Substitutions in a minibinder against a YdhG-like protein

An arginine stood out at this site on the target, a YdhG-like domain-containing protein from an unclassified Sphingomonas. It lay on a strand, offering both a positive charge and a long hydrocarbon stem to a 73-residue helical minibinder. All structures and changes in binding described here were predicted by computation, and none was measured.

Target sequence: MSEADWRDAVIERVRQLIRAADPAVVETVKWKKPSNPAGVPVWERGGILCTGETYKDKVKLTFAQGAALPDPAGLFNASLDAGTRRAIDLREGDALDEQAFATLIRAAVAQNLASGAA

Starting binder sequence: SSPAAAALAARLARLVRNKGTEEDKKLYRRFKRSRNPRQAIRIALDILMWMENLTPEEAKELDELIKKYRKEQ

In silico complex, binder last:
């Protein structure tokens, strides 16, 4: 992959961070199409945690329960007016605070699992 | 049930009937049978995130209904 798209690299790093934060998280792929044969990665534990959509100029990580998650590092920068969802838009050259991201993933897992515990 | 719960259920039913896969319909049946508001919210969120071909307006409306339902709990 000597000419790999920077967006693929972002997705791969995100995948690594999610797996390191919680090895029980499962990745699935949805919406495979001829125009996007790779589809959209979806990360799940106790329900959907987040998805990773690739756009022309960005990668968008959308968290299904983002509005309910603590985000003291301010990672969410998109979908800020959504009812339940929040997103992280990453453009070429953006740095992702990796420890904050791992904490956010663990918070998302805890939020999903609390639904089952109740 | 609450007004938000009724509105959410009605909207999910229409979307799943009109656009839902068999997997979406299975989730909707689980949503209908849920006995616990937190579980219902989780299932509704799963439907919102998995459904293909929701317009931005449909997704925003569903997102807001889930928020209202959570707030009423």
């Amino acid at each position: 992959m000597s000419e790999a798209d920077w967006r693929d690299a972002v997705i791969e790093r995100v995948r690594q961070l999610i797996r390191a934060a919680d090895p029980a998280v499962v990745e699935t792929v949805k919406w495979k199409k001829p125009s996007n044969p790779a589809g959209v990665p979806v990360w799940e534990r106790g329900g959907i945690l987040c998805t990773g959509e690739t756009y022309k100029d960005k990668v968008k990580l959308t968290f299904a329960q983002g509005a309910a998650l603590p985000d003291p590092a301010g990672l969410f920068n998109a979908s800020l007016d959504a009812g339940t969802r929040r997103a992280i838009d990453l453009r070429e050259g953006d740095a992702l605070d990796e420890q904050a991201f791992a904490t956010l993933i663990r918070a998302a897992v805890a939020q999903n699992l609390a639904s089952g515990a109740a | 049930s609450s007004p938000a719960a009724a509105a959410l259920a009605a909207r999910l039913a229409r979307l799943v009937r009109n656009k839902g896969t068999e997997e979406d319909k299975k989730l909707y049946r689980r949503f209908k049978r849920s006995r616990n508001p937190r579980q219902a919210i989780r299932i509704a969120l799963d439907i919102l995130m998995w459904m293909e071909n929701l317009t931005p307006e449909e997704a925003k409306e569903l997102d807001e209904l889930i928020k209202k339902y959570r707030k009423e709990q």

That arginine, Arg85, met the binder's third and fourth helices, which made most of the interface. Each design was built from the best one so far, called the reference, and compared with it.

The first design carried Leu48→Gly in the third helix, where the leucine had packed against the target's Arg85. Predicted affinity decreased sharply, and no reliable complex emerged. Glycine probably cost both the packing on the arginine and some helix stability.

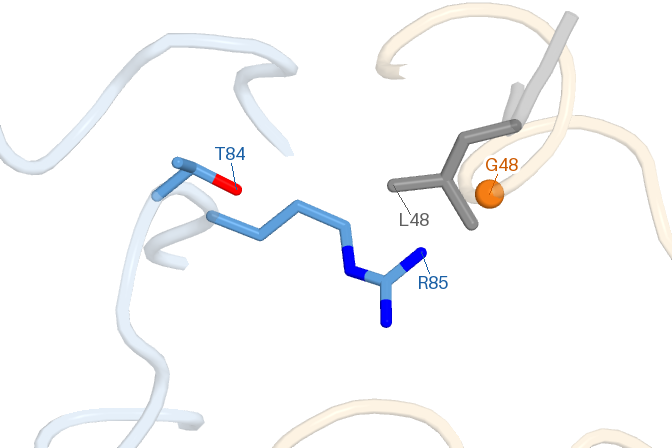
Leu48→Gly is shown near Thr84 and Arg85, with the old side chain gray, the new one orange and target residues blue. Throughout, dashed lines are the polar contacts of just the one model drawn; the text counts only contacts that most of the models share.

Next came Met49→Phe + Glu64→Arg. The methionine had lain against the target's Ile48, Thr62, Ala64 and Arg85, while the glutamate had hydrogen-bonded to the backbone of Gly83. There was a large decrease in predicted affinity, with no dependable binding arrangement. A rigid ring may have fitted poorly, or the new arginine may have been repelled by Arg85.

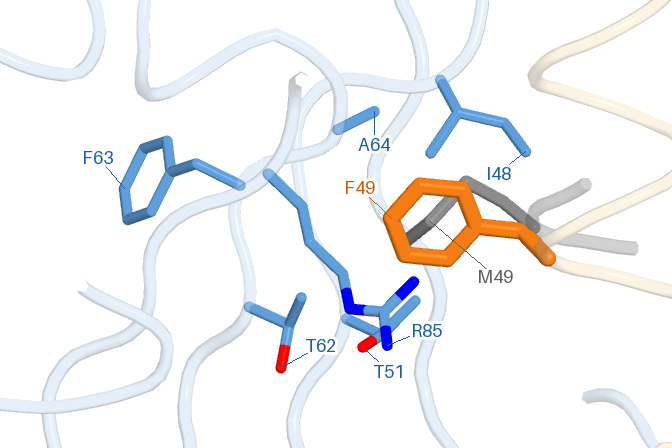
Met49→Phe is shown with the target's Ile48, Thr62, Ala64 and Arg85.

Arg17→Lys + Asp46→Tyr changed a first-helix residue with no persistent target contact and a third-helix residue that only grazed the target's Gly47 and Ile48. Predicted affinity increased, and this design became the reference. Lys17 made no lasting contact either, but Tyr46 packed on Glu44 and Ile48 and hydrogen-bonded to Glu44, while the binder's Trp50 left Ile48. Replacing an acid near a glutamate with a hydrogen-bonding ring was a plausible explanation, although neither substitution was tested alone.

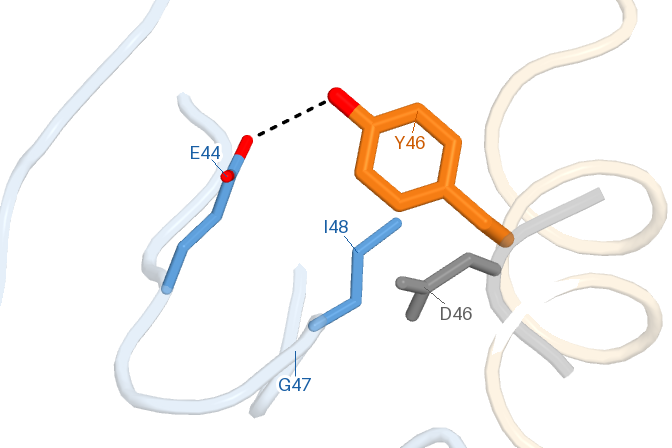
Asp46→Tyr is shown with the target's Glu44, Gly47 and Ile48.

In the fourth helix, Lys60→Tyr replaced a lysine that had formed a salt bridge with the target's Asp81. The result was a decrease in predicted affinity. The tyrosine merely brushed Arg85, apparently too little to repay the lost charge pair.

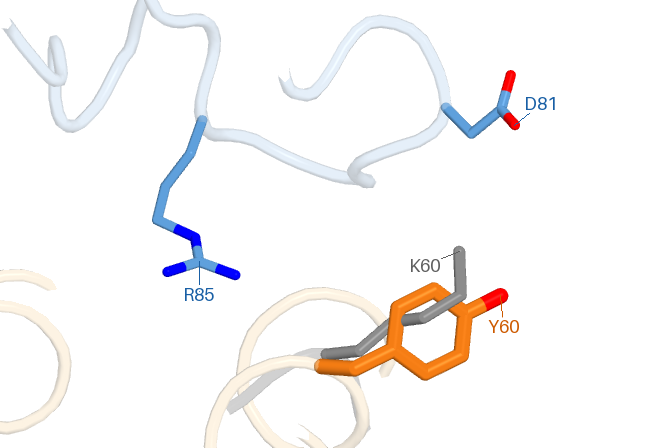
Lys60→Tyr is shown with the target's Asp81 and Arg85.

Arg38→Lys + Leu45→Val altered third-helix residues that had rested on the target's Ser115 and Gln65, respectively. Predicted affinity decreased greatly, and the binder could not be placed with confidence. Both replacements were shorter and valine suits helices poorly, so either might have been responsible.

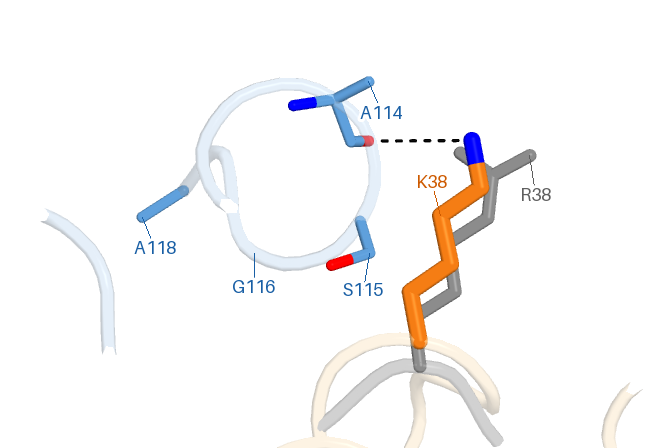
Arg38→Lys is shown with the target's Ala114, Ser115, Gly116 and Ala118.

Trp50→Thr exchanged a third-helix tryptophan that had packed on the target's Lys30 and Val42 and made a backbone hydrogen bond with Trp31. Predicted affinity increased greatly, making this the new reference. Threonine kept the hydrogen bond and the Val42 contact. Elsewhere, the binder's Glu23 gained a salt bridge with Lys30 and Leu45 reached Ala64, although Met49 lost a backbone hydrogen bond with Lys30. The bulky indole had probably crowded this edge of the site and kept Lys30 from an acidic partner.

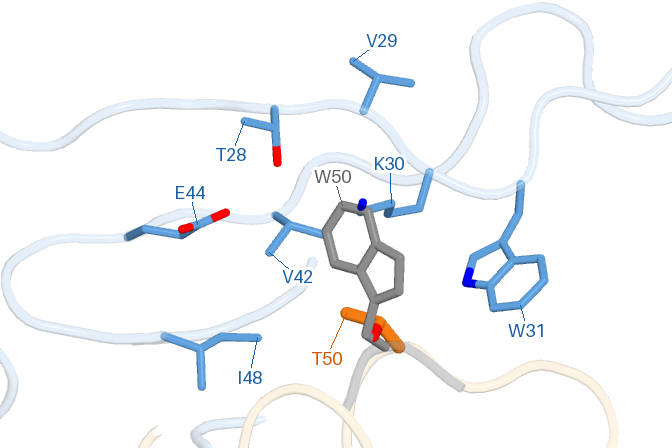
Trp50→Thr is shown with the target's Lys30, Trp31, Val42, Glu44 and Ile48.

Leu45→Gln put an amide where leucine had packed on the target's Ala64 and Gln65. Predicted affinity decreased. The glutamine still touched Ala64 and hydrogen-bonded to its backbone and to Thr84. However, the binder's Asp63 lost its bond to the Arg85 backbone, and Ile66 came away from Thr84. The new polar contacts seemed to come at the expense of existing ones.

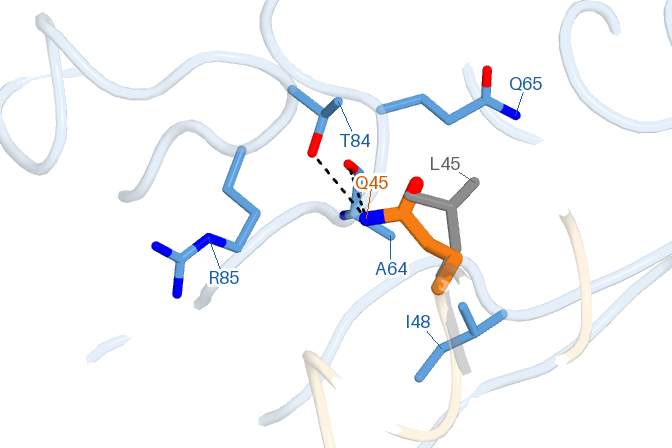
Leu45→Gln is shown with the target's Ala64, Gln65, Thr84 and Arg85.

In the loop after the third helix, Glu52→Asp shortened an acid that had leaned on the target's Trp31 and paired with Lys33. Predicted affinity was essentially unchanged, and the reference kept its glutamate. Aspartate preserved both interactions, and the binder's Thr50 picked up a contact with Lys30. Flexible loops on both sides probably absorbed the difference in length.

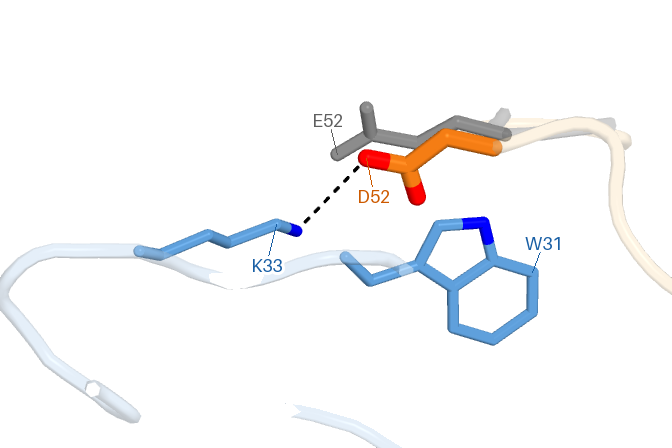
Glu52→Asp is shown with the target's Trp31 and Lys33.

Arg42→Asp reversed the charge of a third-helix residue that had hydrogen-bonded to the backbone of the target's Gly46 and packed on Gly47. A decrease in predicted affinity followed. Aspartate scarcely reached Gly46, and the binder's Tyr46 lost its hydrogen bond to Glu44. This glycine loop evidently suited a long hydrogen-bond donor better than a short acid.

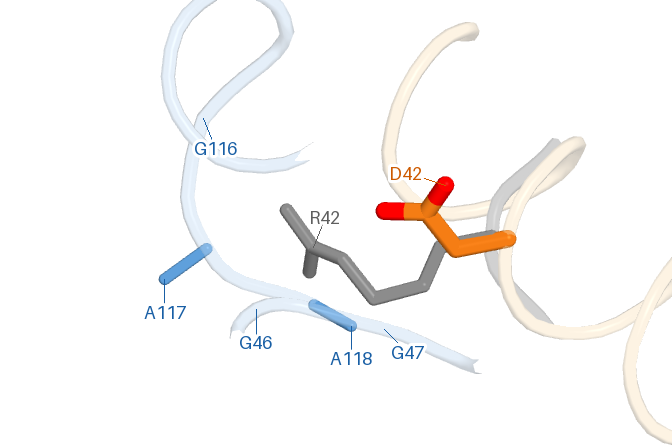
Arg42→Asp is shown with the target's Gly46 and Gly47.

Another design combined Met49→Leu + Asp63→Tyr. In the reference, Met49 touched the target's Ile48, Thr51, Thr62, Ala64 and Arg85. Asp63, in the fourth helix, lay along Ala82 through Arg85, hydrogen-bonding to the backbone from Gly83 to Arg85 and to the Thr84 side chain, and forming a salt bridge with Arg85. Predicted affinity decreased steeply, leaving no trustworthy complex. Tyrosine could hardly have reproduced that network, though branching at position 49 may also have hurt.

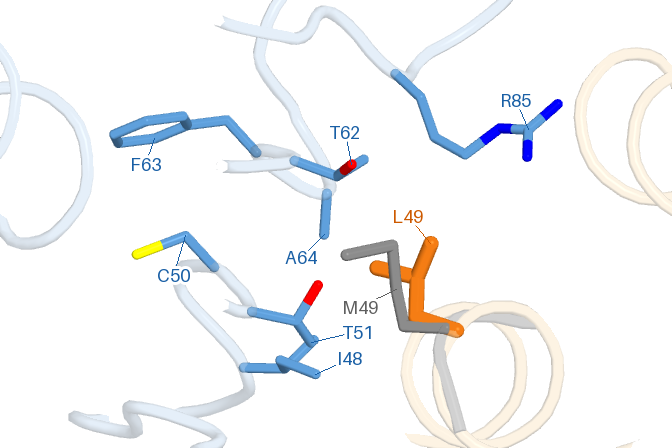
Met49→Leu, overlaid on the reference pose, is shown with the target's Ile48, Thr51, Thr62, Ala64 and Arg85.

Leu45→Tyr + Met49→Phe placed aromatic rings a helical turn apart, replacing the leucine on the target's Ala64 and Gln65 and the methionine between Ile48 and Arg85. The decrease in predicted affinity was large, and the binder's position became uncertain. The rings may have been too rigid for this surface, but their separate effects were unknown.

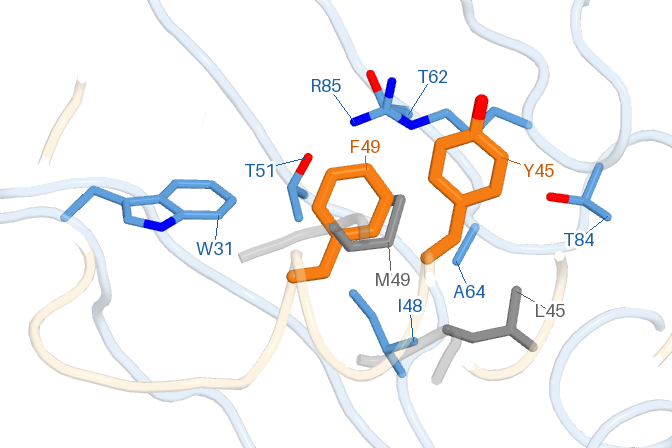
Leu45→Tyr + Met49→Phe is shown with the target's Ile48, Thr62, Ala64, Thr84 and Arg85.

Met49→Trp + Thr50→Phe enlarged the same methionine and the threonine that had met the target's Val42 and Trp31. Predicted affinity decreased by a wide margin. Trp49 kept the methionine's partners and added Trp31, while Phe50 packed on Lys30, Trp31, Val42 and Ile48. Among other shifts, the binder lost the Glu23 salt bridge to Lys30, the Arg38 hydrogen bond to Ser115 and the Leu45 contact with Ala64. The extra bulk may have displaced these interactions, echoing the earlier tryptophan at position 50.

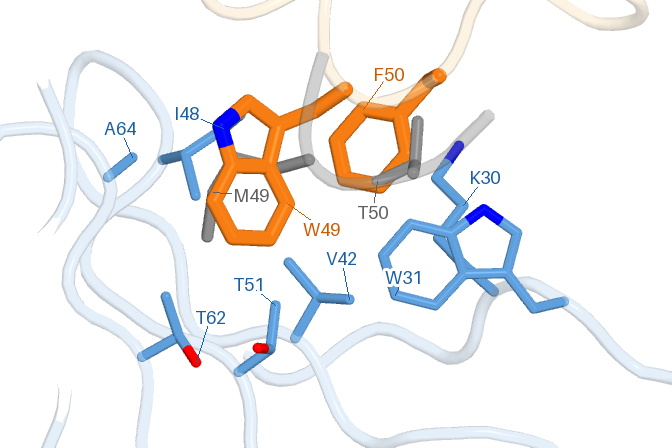
Met49→Trp + Thr50→Phe is shown with the target's Lys30, Trp31, Val42, Ile48 and Thr62.

Leu45→Tyr + Ala59→Gly changed the leucine on the target's Ala64 and Gln65 and an alanine only just within reach of Arg85. Predicted affinity showed a large decrease. Tyr45 kept the leucine's partners and added Thr84, and Gly59 remained marginal. The binder's Lys67 gained packing on Thr84 and Glu23 on Lys30, but Ile66 left Thr84 and Asp63 stopped packing on Arg85. The ring may have pushed the fourth helix aside, or glycine may have loosened it.

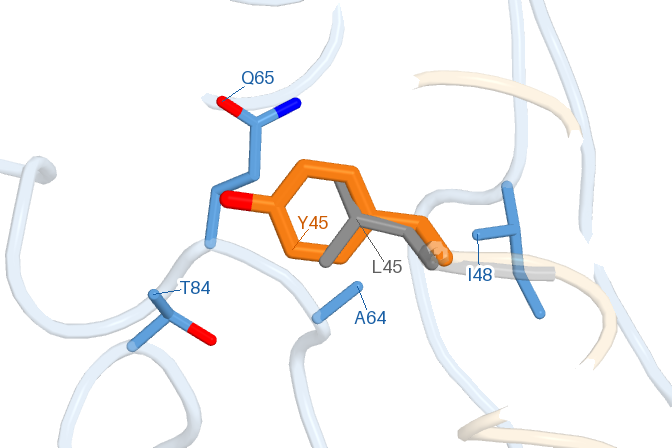
Leu45→Tyr is shown with the target's Ile48, Ala64, Gln65 and Thr84.

Leu45→Met + Asp63→Glu lengthened both that leucine and the aspartate bound along the target's Ala82 through Arg85. Predicted affinity decreased substantially. Glu63 retained all the aspartate's interactions, but Met45 packed only on Ala64, Ile66 left Thr84, and Tyr46 lost its bond to Glu44. Longer side chains may have shifted the helices, though these contact changes did not fully explain so large an effect.

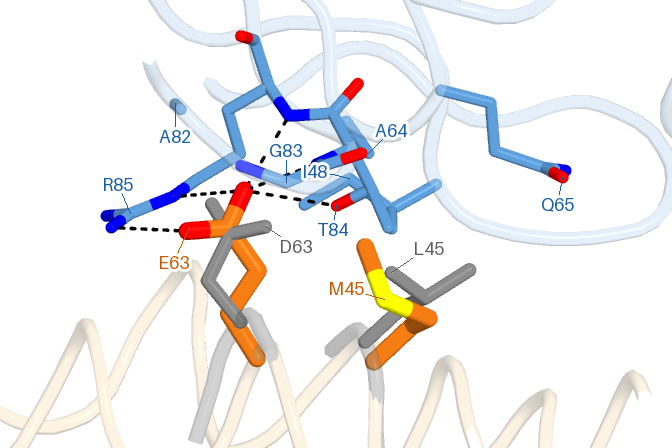
Leu45→Met + Asp63→Glu is shown with the target's Ala64, Gln65, Gly83, Thr84 and Arg85.

Tyr46→Glu + Met49→Glu replaced the methionine beside the target's Ile48 and a tyrosine that had packed on Glu44 and Ile48 and hydrogen-bonded to Lys30 and Glu44. A steep decrease in predicted affinity resulted, with no credible bound structure. Repulsion from Glu44 and partial burial of a charge at position 49 were both plausible causes.

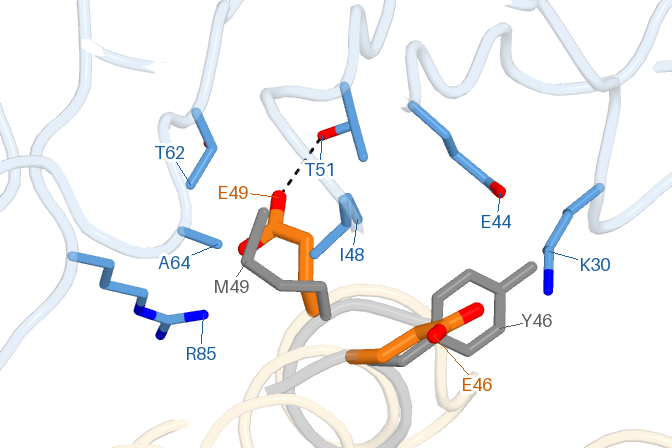
Tyr46→Glu + Met49→Glu is shown with the target's Lys30, Glu44, Ile48, Thr62 and Arg85.

Asp63→Thr changed only the aspartate that had bonded to the target's Gly83, Thr84 and Arg85. Predicted affinity decreased sharply, and no reliable complex was obtained. A neutral hydroxyl could not form the salt bridge and probably could not sustain the surrounding hydrogen bonds.

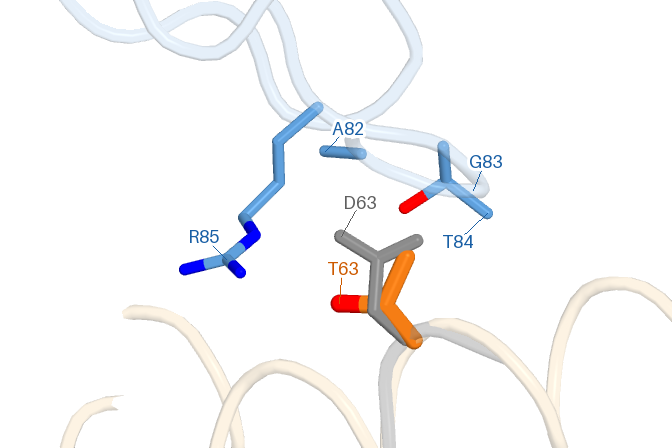
Asp63→Thr, overlaid on the reference pose, is shown with the target's Ala82, Gly83, Thr84 and Arg85.

The best design overall carried Arg17→Lys + Asp46→Tyr + Thr at position 50 in place of Trp. Its predicted affinity was far higher than that of the starting binder, and its interface was modelled with confidence.

Final binder sequence: SSPAAAALAARLARLVKNKGTEEDKKLYRRFKRSRNPRQAIRIALYILMTMENLTPEEAKELDELIKKYRKEQ

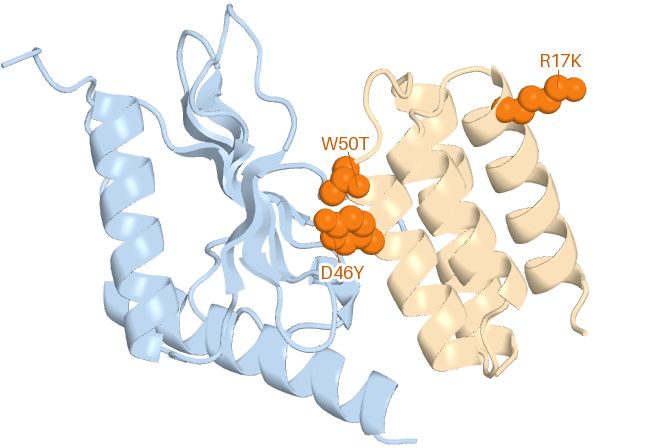
The final complex is shown with the target pale blue, the binder pale orange and the side chains that differ from the start as orange spheres.

Around the target's Arg85, the predictions favored an aspartate at binder position 63, bonded to the arginine and the preceding loop, and a leucine at 48 for packing. They favored leucine at 45 against Ala64 and Gln65, and flexible, nonpolar methionine at 49 between Ile48 and Arg85. Every design that changed Met49 had much lower predicted affinity, although each also carried another substitution.

Toward the edges, the predictions favored small threonine at 50, with Glu23 pairing with the target's Lys30, and either acid at 52 facing Lys33. They also favored arginine at 42 by the glycine loop, lysine at 60 near Asp81 and, with less direct evidence, tyrosine at 46 beside Glu44 and arginine at 38 by Ser115. They argued against glycine at 48, loss of the carboxylate at 63, large rings at 50, a polar amide at 45, and acids at 42 or, more tentatively, 46 and 49.